# Side-chain changes in a minibinder for a DUF960 protein

The target was a DUF960 domain-containing protein from Staphylococcaceae.

Target sequence: MKKFTTKTINHLVPKNVQSTLFSLVEKREIEYSRLFNKKPDYLSVFSLKILPNEIKIIFTQEDPEFNQIMTIKNSEYFAIDKIYIFRDDKSDDSFLTMLTPEEY

Starting binder sequence: VKRFTLTLPGNRTLQVEIEDDDDDDDGSQYLNIRLFRDTPDGREELAERGDRYKNITVEQAEEIARNLA

Predicted structure:
Amino acid sequence: MKKFTTKTINHLVPKNVQSTLFSLVEKREIEYSRLFNKKPDYLSVFSLKILPNEIKIIFTQEDPEFNQIMTIKNSEYFAIDKIYIFRDDKSDDSFLTMLTPEEY
Amino acid sequence: VKRFTLTLPGNRTLQVEIEDDDDDDDGSQYLNIRLFRDTPDGREELAERGDRYKNITVEQAEEIARNLA
């Protein structure tokens, strides 16, 4: 699936964090489609708690209701704690855009 | 409430819980999955997941739980 980020995301969010969040969305998309033969919510919400050596990630979708909480290792501080990824289903292809809540 | 535990390599455990949503008359269920690692010093929670499904089987819940690991 094609992936896009805004200028703000590219400046503020480390690449490894971006890659992790995109992978979480893609895994959710594949699993839900396999089980139920339809797409999950197009909007994924990530709340991040940044700690000295780790990030706590809270991944949520509203409809159908979904949440996942996990921790990854991280040594880089960044000044953003909420990120959206939305799926845009245009034409015969789909793509993901990562952005801030203010940009949505 | 259906509840079961799966043991994984590396001292890891999945706890799976399927709860009927009695406040919703459409037959909805809530699936909760927690992934732990047990060490001599204690239990560490590695991940947690909650999903809303209809008519989920124990076999499907197990597949979803193993995907969390």

The structures and binding effects described here, however plausible, were computed and not measured.

## The binder's fourth strand

The first variant made the changes A47→M and R52→N, both in the binder's fourth strand. Neither original residue had assignable contacts, because the starting design could not be placed reliably on the target. The pair was predicted to hurt binding. Its placement was equally uncertain, leaving no structural explanation, and the starting design remained the template.

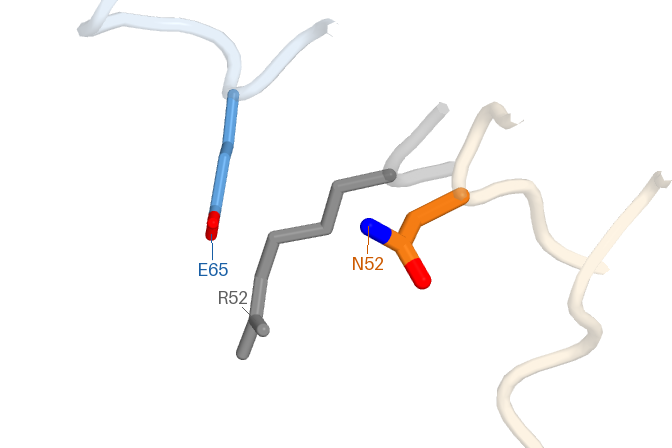
R52→N near target E65, with the old side chain in gray, the new one in orange and the target in blue. Dashes in these pictures mark polar contacts in a single prediction; only those that persist from model to model count as bonds in the text.

D51→E and Y53→F altered the same strand, again at positions with no established contacts. Under these changes, the modelled interface became far stronger, and the variant became the template. It had a defined binding mode: E51 formed a salt bridge with target R28 and rested on target F66, despite the nearby negative charge of target E31, while F53 lay against target F36. The longer acid may have reached the arginine more easily, and phenylalanine suited an aromatic neighbor, but the two effects were not separated.

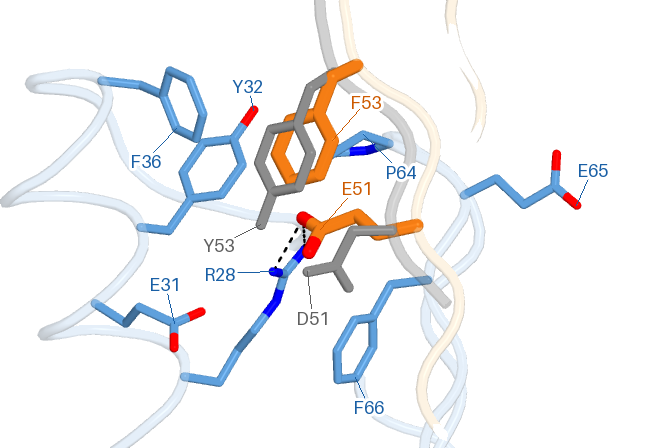
D51→E and Y53→F with target R28, E31, Y32, F36 and F66.

E48→Q replaced a binder residue whose backbone was hydrogen-bonded to that of target I69. In the presence of this change, predicted binding appeared diminished, and the template was kept. Q48 made the same backbone bond, so the contacts did not account for the loss.

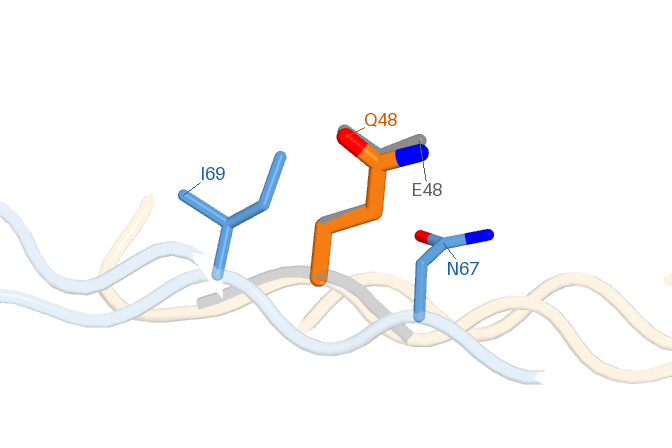
E48→Q with target N67 and I69.

R49→T was combined with E51→M. Binder R49 had formed a salt bridge with target E31 and lain across target F66 and Q68, close to the like-charged target R28, which was the partner of binder E51. The changes were predicted to hurt binding severely and were dropped. No reliable binding mode remained, plausibly because the binder had lost both charges that complemented this part of the target helix.

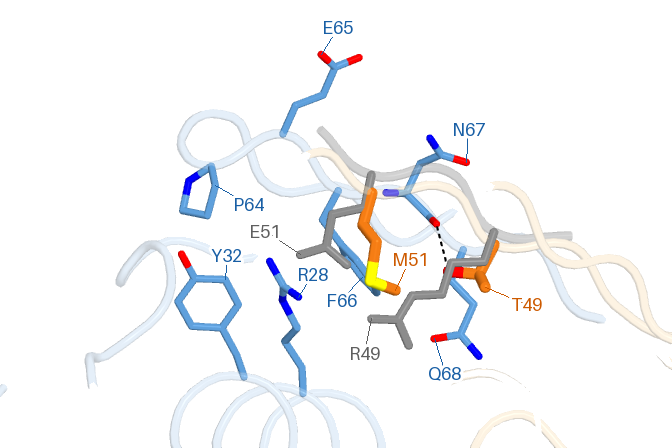
R49→T and E51→M with target R28, Y32, F66 and Q68.

## The binder's helix and the strand pairing

V58→F and E63→A both fell in the binder's helix. V58 had made no persistent contact with the target, whereas E63 had formed a salt bridge with target R34. Under this pair, the computed interface became weaker, and the template stood. Neither new residue touched the target consistently. Removing the bridge with nothing in its place may have mattered, as may the added bulk at position 58.

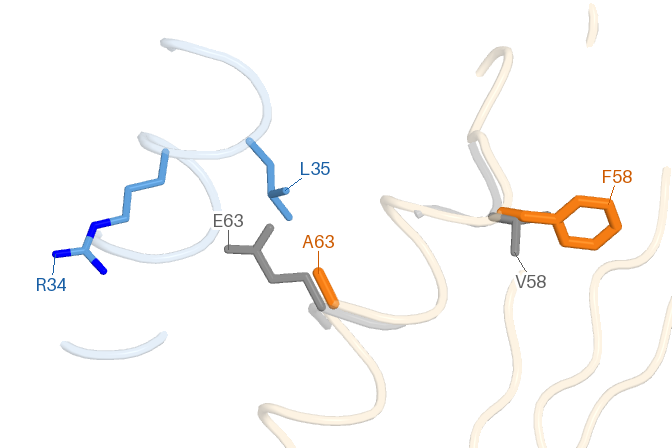
E63→A and V58→F, shown with target R34 and L35.

G50→T added a side chain where the binder's backbone paired with that of target N67. In its presence, predicted binding appeared essentially unaffected, and the change was not retained. T50 kept the backbone bond, suggesting that the pairing did not need glycine. Elsewhere, binder E63 gained contact with target L35, while binder Y30 lost a hydrogen bond to target N67 and binder R52 lost its salt bridge with target E65.

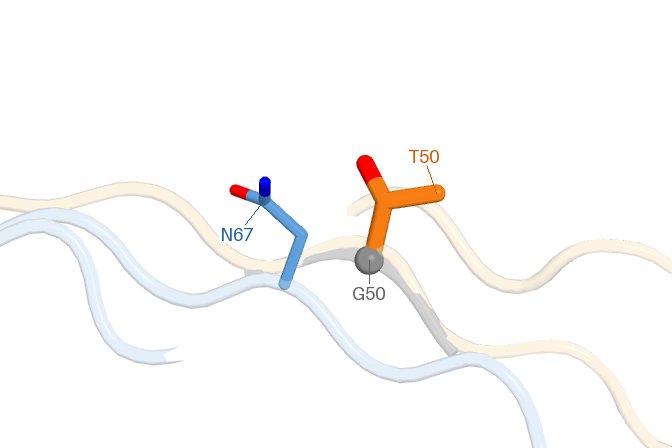
G50→T beside target N67.

The next variant combined A47→G, R49→L, R52→Q and L68→K. In the template, A47 grazed target I69 and M70, R49 bridged to target E31, R52 held target E65 through both backbone and charge, and the helix residue L68 leaned on target Q68. The set was predicted to hurt binding greatly and was discarded. The binder could no longer be placed with confidence. It had given up both arginines and gained a charge at a nonpolar contact, so no single change could be blamed.

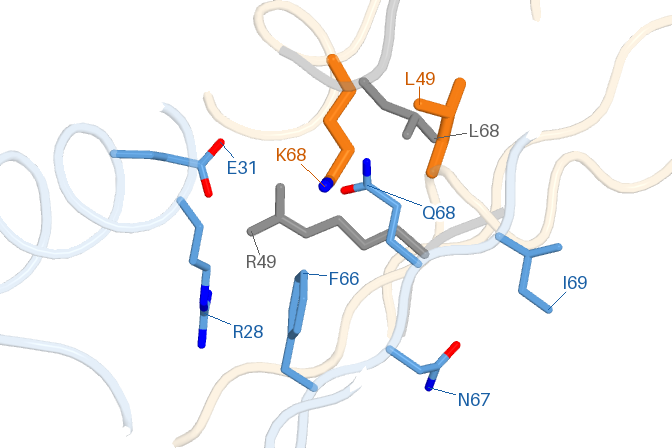
R49→L and L68→K, with the variant laid onto the template's pose, near target R28, E31, F66 and Q68.

A47→E was tested alone, replacing the alanine that lightly brushed target I69 and M70. Under this change, the interface was predicted to become much weaker, so alanine stayed. E47 nevertheless hydrogen-bonded to target Q68 and pressed against target Q68 and M70, and binder E51 no longer sat close to target E31. These contacts did not explain the result. One possibility was the cost of stripping water from a carboxylate beside methionine, with no positive partner to compensate.

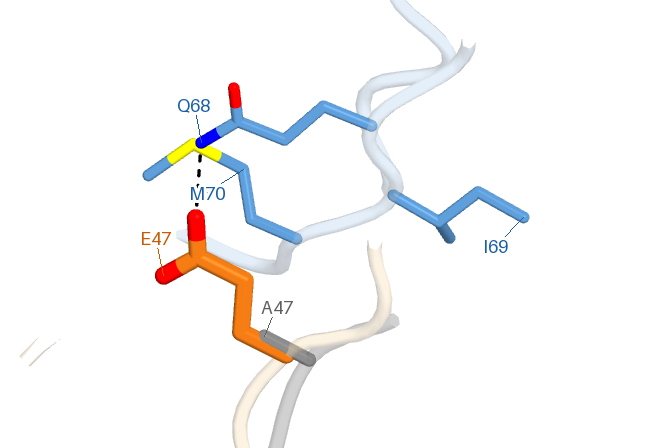
A47→E with target Q68, I69 and M70.

## The region around target R28 and E65

E51→Y put an aromatic ring in place of the binder glutamate that paired with target R28 and lay on target F66. In its presence, predicted binding appeared sharply diminished, and the template was unchanged. The model gave no dependable complex. Tyrosine could in principle stack on phenylalanine, but that apparently did not replace the charge pair.

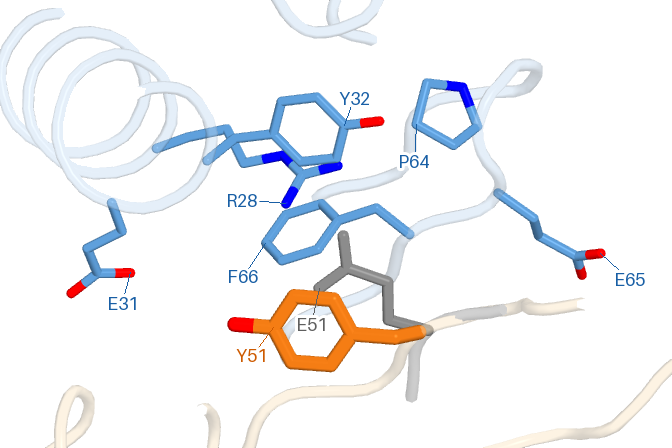
E51→Y with target R28, E31, Y32 and F66.

E51→Q exchanged the same glutamate, the partner of target R28, for its amide. This change was predicted to hurt binding badly and was rejected. The binding mode again became uncertain. Because glutamine has nearly the size and shape of glutamate, the comparison pointed to the negative charge as the important property.

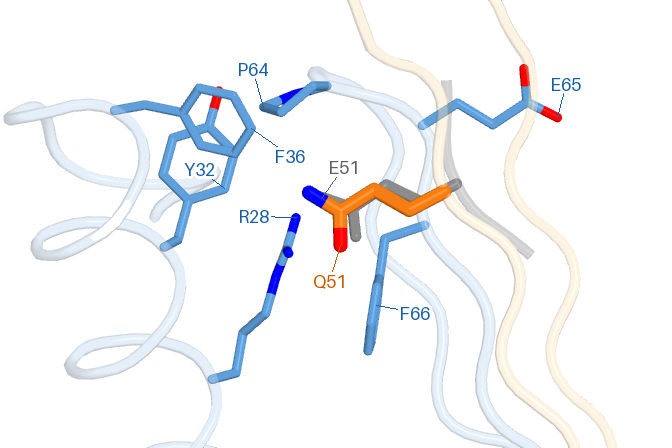
E51→Q with target R28, Y32, F36 and F66.

R52→S and E63→D shortened two charged binder residues, which had formed salt bridges with target E65 and R34, respectively. Under these changes, the modelled interface became far weaker, and neither was kept. S52 preserved the backbone pairing with target E65 and added a hydrogen bond to it, while D63 only skimmed target L35. The short side chains probably offered too little in exchange for the lost bridges.

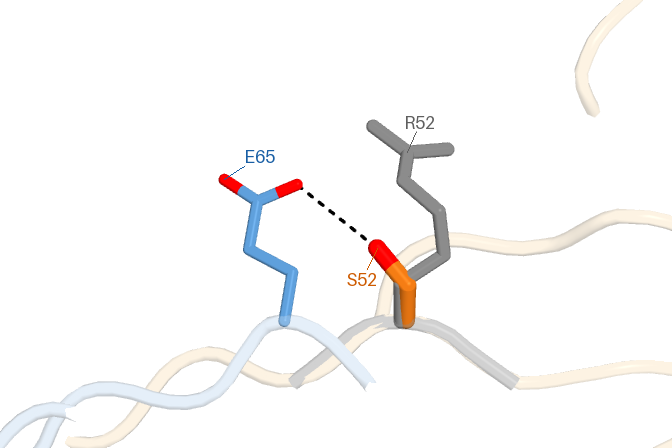
R52→S beside target E65.

R52→H and E63→I replaced the same partners of target E65 and R34. In the presence of this pair, predicted binding appeared greatly diminished, and the template was retained. No convincing placement was found. Histidine is shorter than arginine and mostly uncharged at neutral pH, so it may have suited target E65 poorly, although its effect could not be separated from that of the isoleucine.

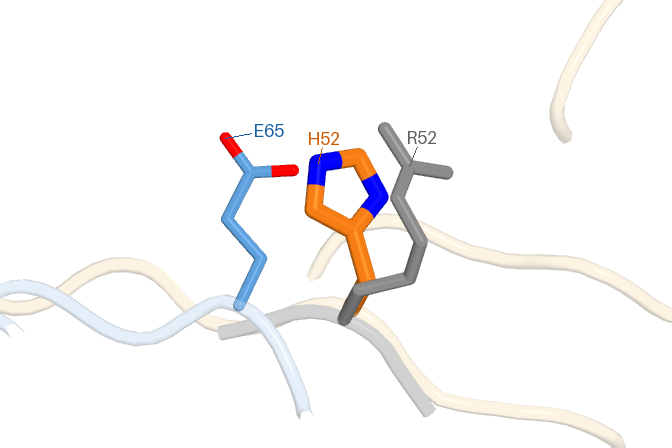
R52→H beside target E65.

## The patches around target M70, L35 and F36

A47→Y enlarged the binder residue at the edge of target I69 and M70, while F53→V shrank the one resting on target F36. The changes were predicted to hurt binding and were not adopted. Y47 lay against target M70, and V53 still reached target F36. Binder G50 gained a hydrogen bond to target N67 and binder I64 met target E31, but binder N67 and L68 lost their contacts with target E31 and Q68, respectively. The large ring may have displaced the binder's helix, or valine may have covered too little of target F36.

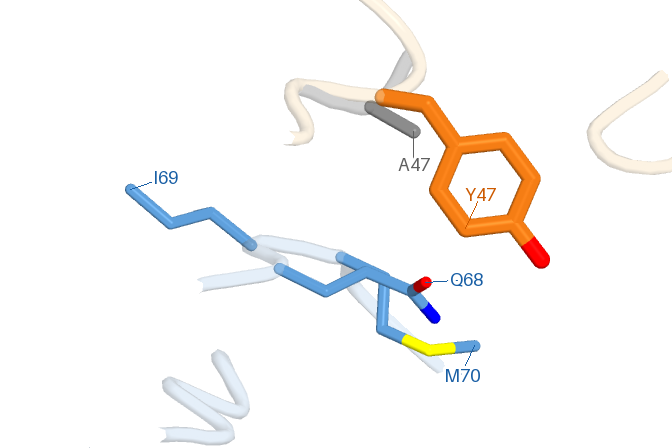
A47→Y with target Q68, I69 and M70.

E48→G was paired with I64→N. Binder E48 had been backbone-bonded to target I69, and I64, in the binder's helix, had sat against target L35. Under this pair, the computed interface became much weaker, and the variant was set aside. It had no trustworthy binding mode. Glycine could have loosened the pairing strand, and asparagine was probably a poor match for a leucine surface.

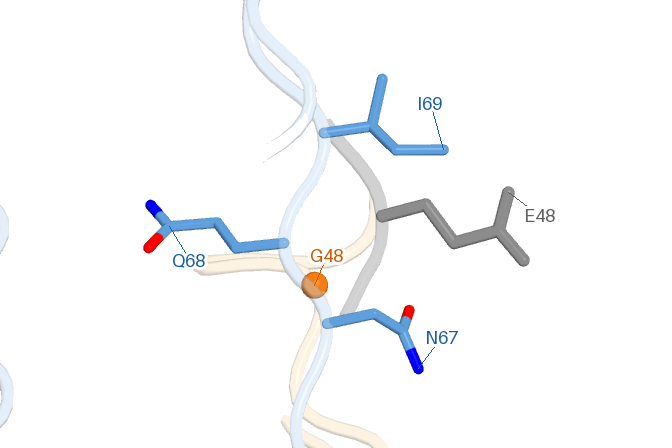
E48→G with target N67, Q68 and I69.

E51→S removed the binder's charge opposite target R28, and F53→Y restored the starting residue at the contact with target F36. In their presence, predicted binding appeared diminished, so the template stayed. The complex remained defined, however. S51 touched target F66, and Y53 lay against target Y32 and F36 while hydrogen-bonding to target R28. Binder R49 and G50 also gained hydrogen bonds to target Q68 and N67, respectively. Tyrosine may have partly taken over as the partner of target R28, which would explain a milder loss than with the other replacements of E51.

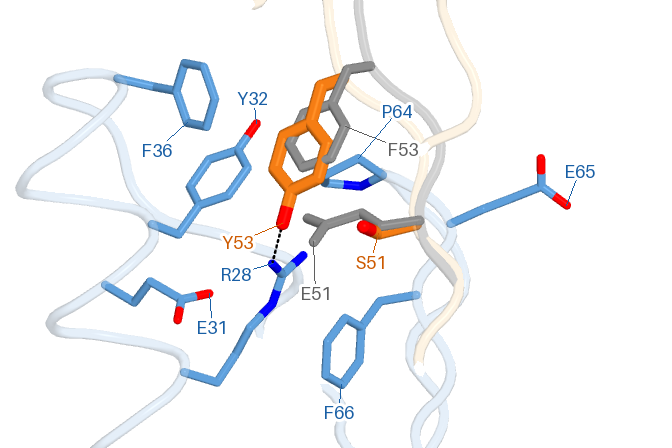
E51→S and F53→Y with target R28, E31, Y32, F36 and F66.

Another variant combined E17→S, G50→T, R52→K and E63→V. Binder E17, in the second strand, had no lasting target contact; G50 and R52 paired with the backbone of target N67 and E65; and R52 and E63 formed salt bridges with target E65 and R34. The set was predicted to help binding, and all four changes entered the template. S17 made no steady contact, T50 and K52 kept the backbone bonds, K52 lay along target E65, and V63 settled on target L35. Binder Y30 moved its hydrogen bond from target N67 to E65, and binder N67 packed less against target E31. Both salt bridges were thus dispensable here, perhaps because nonpolar contact replaced them, though no change could be credited individually.

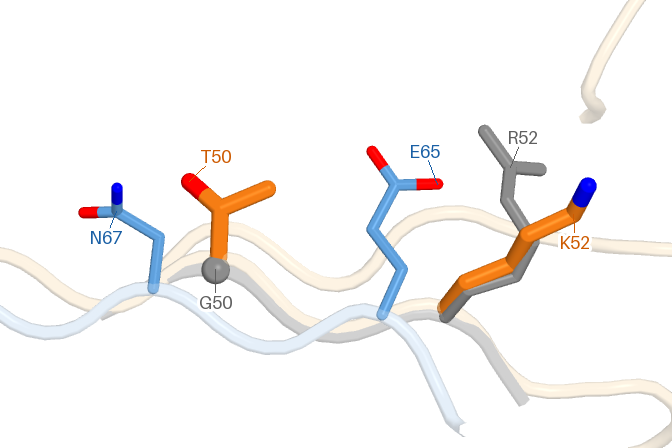
G50→T and R52→K with target E65 and N67.

A47→I introduced a branched hydrocarbon where the binder's alanine still made only glancing contact with target I69 and M70. Under this change, the interface was predicted to become stronger, and the variant became the template. I47 packed against target Q68, while binder L68 lost its contact with that residue. Isoleucine favors strand conformations and probably filled the space better than alanine, without the charge of glutamate or the bulk of tyrosine.

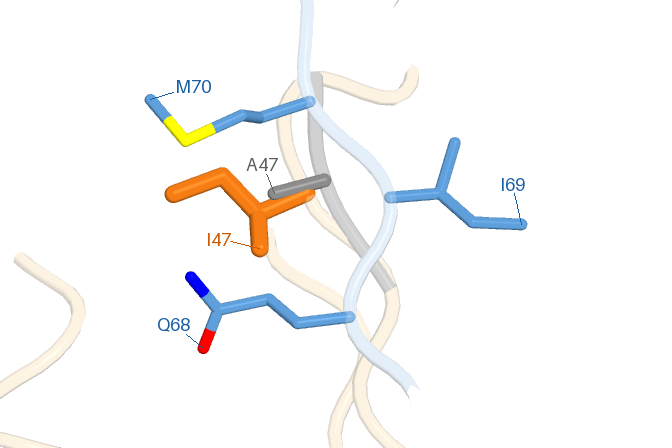
A47→I with target Q68, I69 and M70.

I47→V and F53→L trimmed the binder residues lying on target Q68 and F36, respectively. In the presence of both, predicted binding appeared enhanced, and they were carried forward. V47 contacted target M70 as well as Q68, and L53 maintained the contact with target F36. Slightly smaller nonpolar groups may have let the surfaces fit more closely, but either change could have supplied the gain.

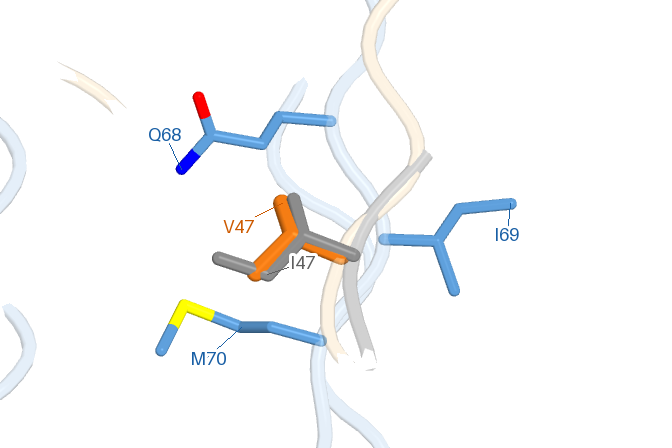
I47→V with target Q68, I69 and M70.

L46→A, V47→A, R49→Y and I64→D were made together. Binder L46 had brushed target I69, M70 and T71; V47 had covered target Q68 and M70; R49 had bridged to target E31; and I64 had rested on target E31 and L35. The changes were predicted to hurt binding severely and were discarded. The binder lost its defined placement. Likely contributors were reduced nonpolar contact, the missing salt bridge and a new negative charge near target E31.

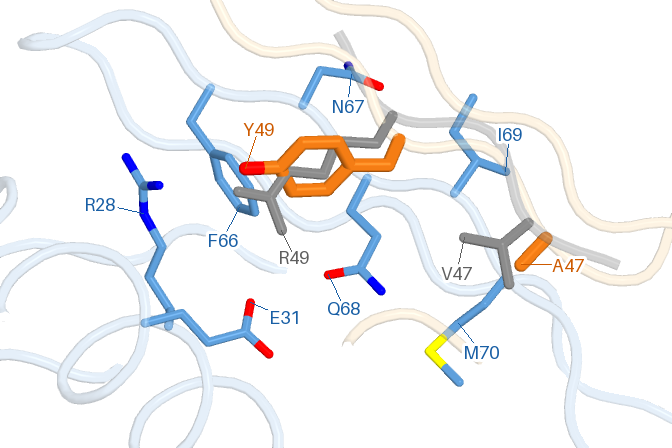
R49→Y and V47→A with target R28, E31, F66, Q68 and M70.

## The resulting interface

The best design was the template carrying E17→S, A47→V, G50→T, D51→E, R52→K, Y53→L and E63→V relative to the start. It was predicted to bind far better than the starting design, with a confidently modelled interface.

Final binder sequence: VKRFTLTLPGNRTLQVSIEDDDDDDDGSQYLNIRLFRDTPDGREELVERTEKLKNITVEQAEVIARNLA

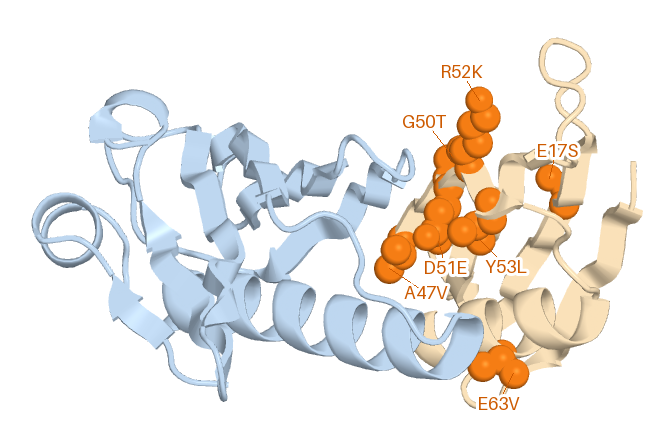
The whole final complex, with the target in pale blue, the binder in pale orange and side chains that differ from the start as orange spheres.

The predictions favored a binder strand whose backbone at positions 48, 50 and 52 paired with target I69, N67 and E65. On that strand they favored complementary charges lying over target F66: glutamate at 51 for target R28 and arginine at 49 for target E31. The evidence for E51 was direct, whereas R49 was only ever replaced alongside other residues. Glutamate was preferred to glutamine at 48, glycine and threonine were both tolerated at 50, and lysine or arginine suited 52.

Around this center, the predictions favored moderately sized nonpolar side chains: valine or isoleucine at 47 against target Q68 and M70, leucine or phenylalanine at 53 against target F36, and valine at 63 with isoleucine at 64 against target L35. Binder Y30 and N67 added hydrogen bonds to target E65 and to target K27 and E31, respectively.

The predictions most clearly disfavored neutralizing position 51 or placing an acid at 47. On the weaker evidence of combined changes, they also argued against removing R49, putting glycine at 48, using short or uncharged residues at 52, and making position 64 polar.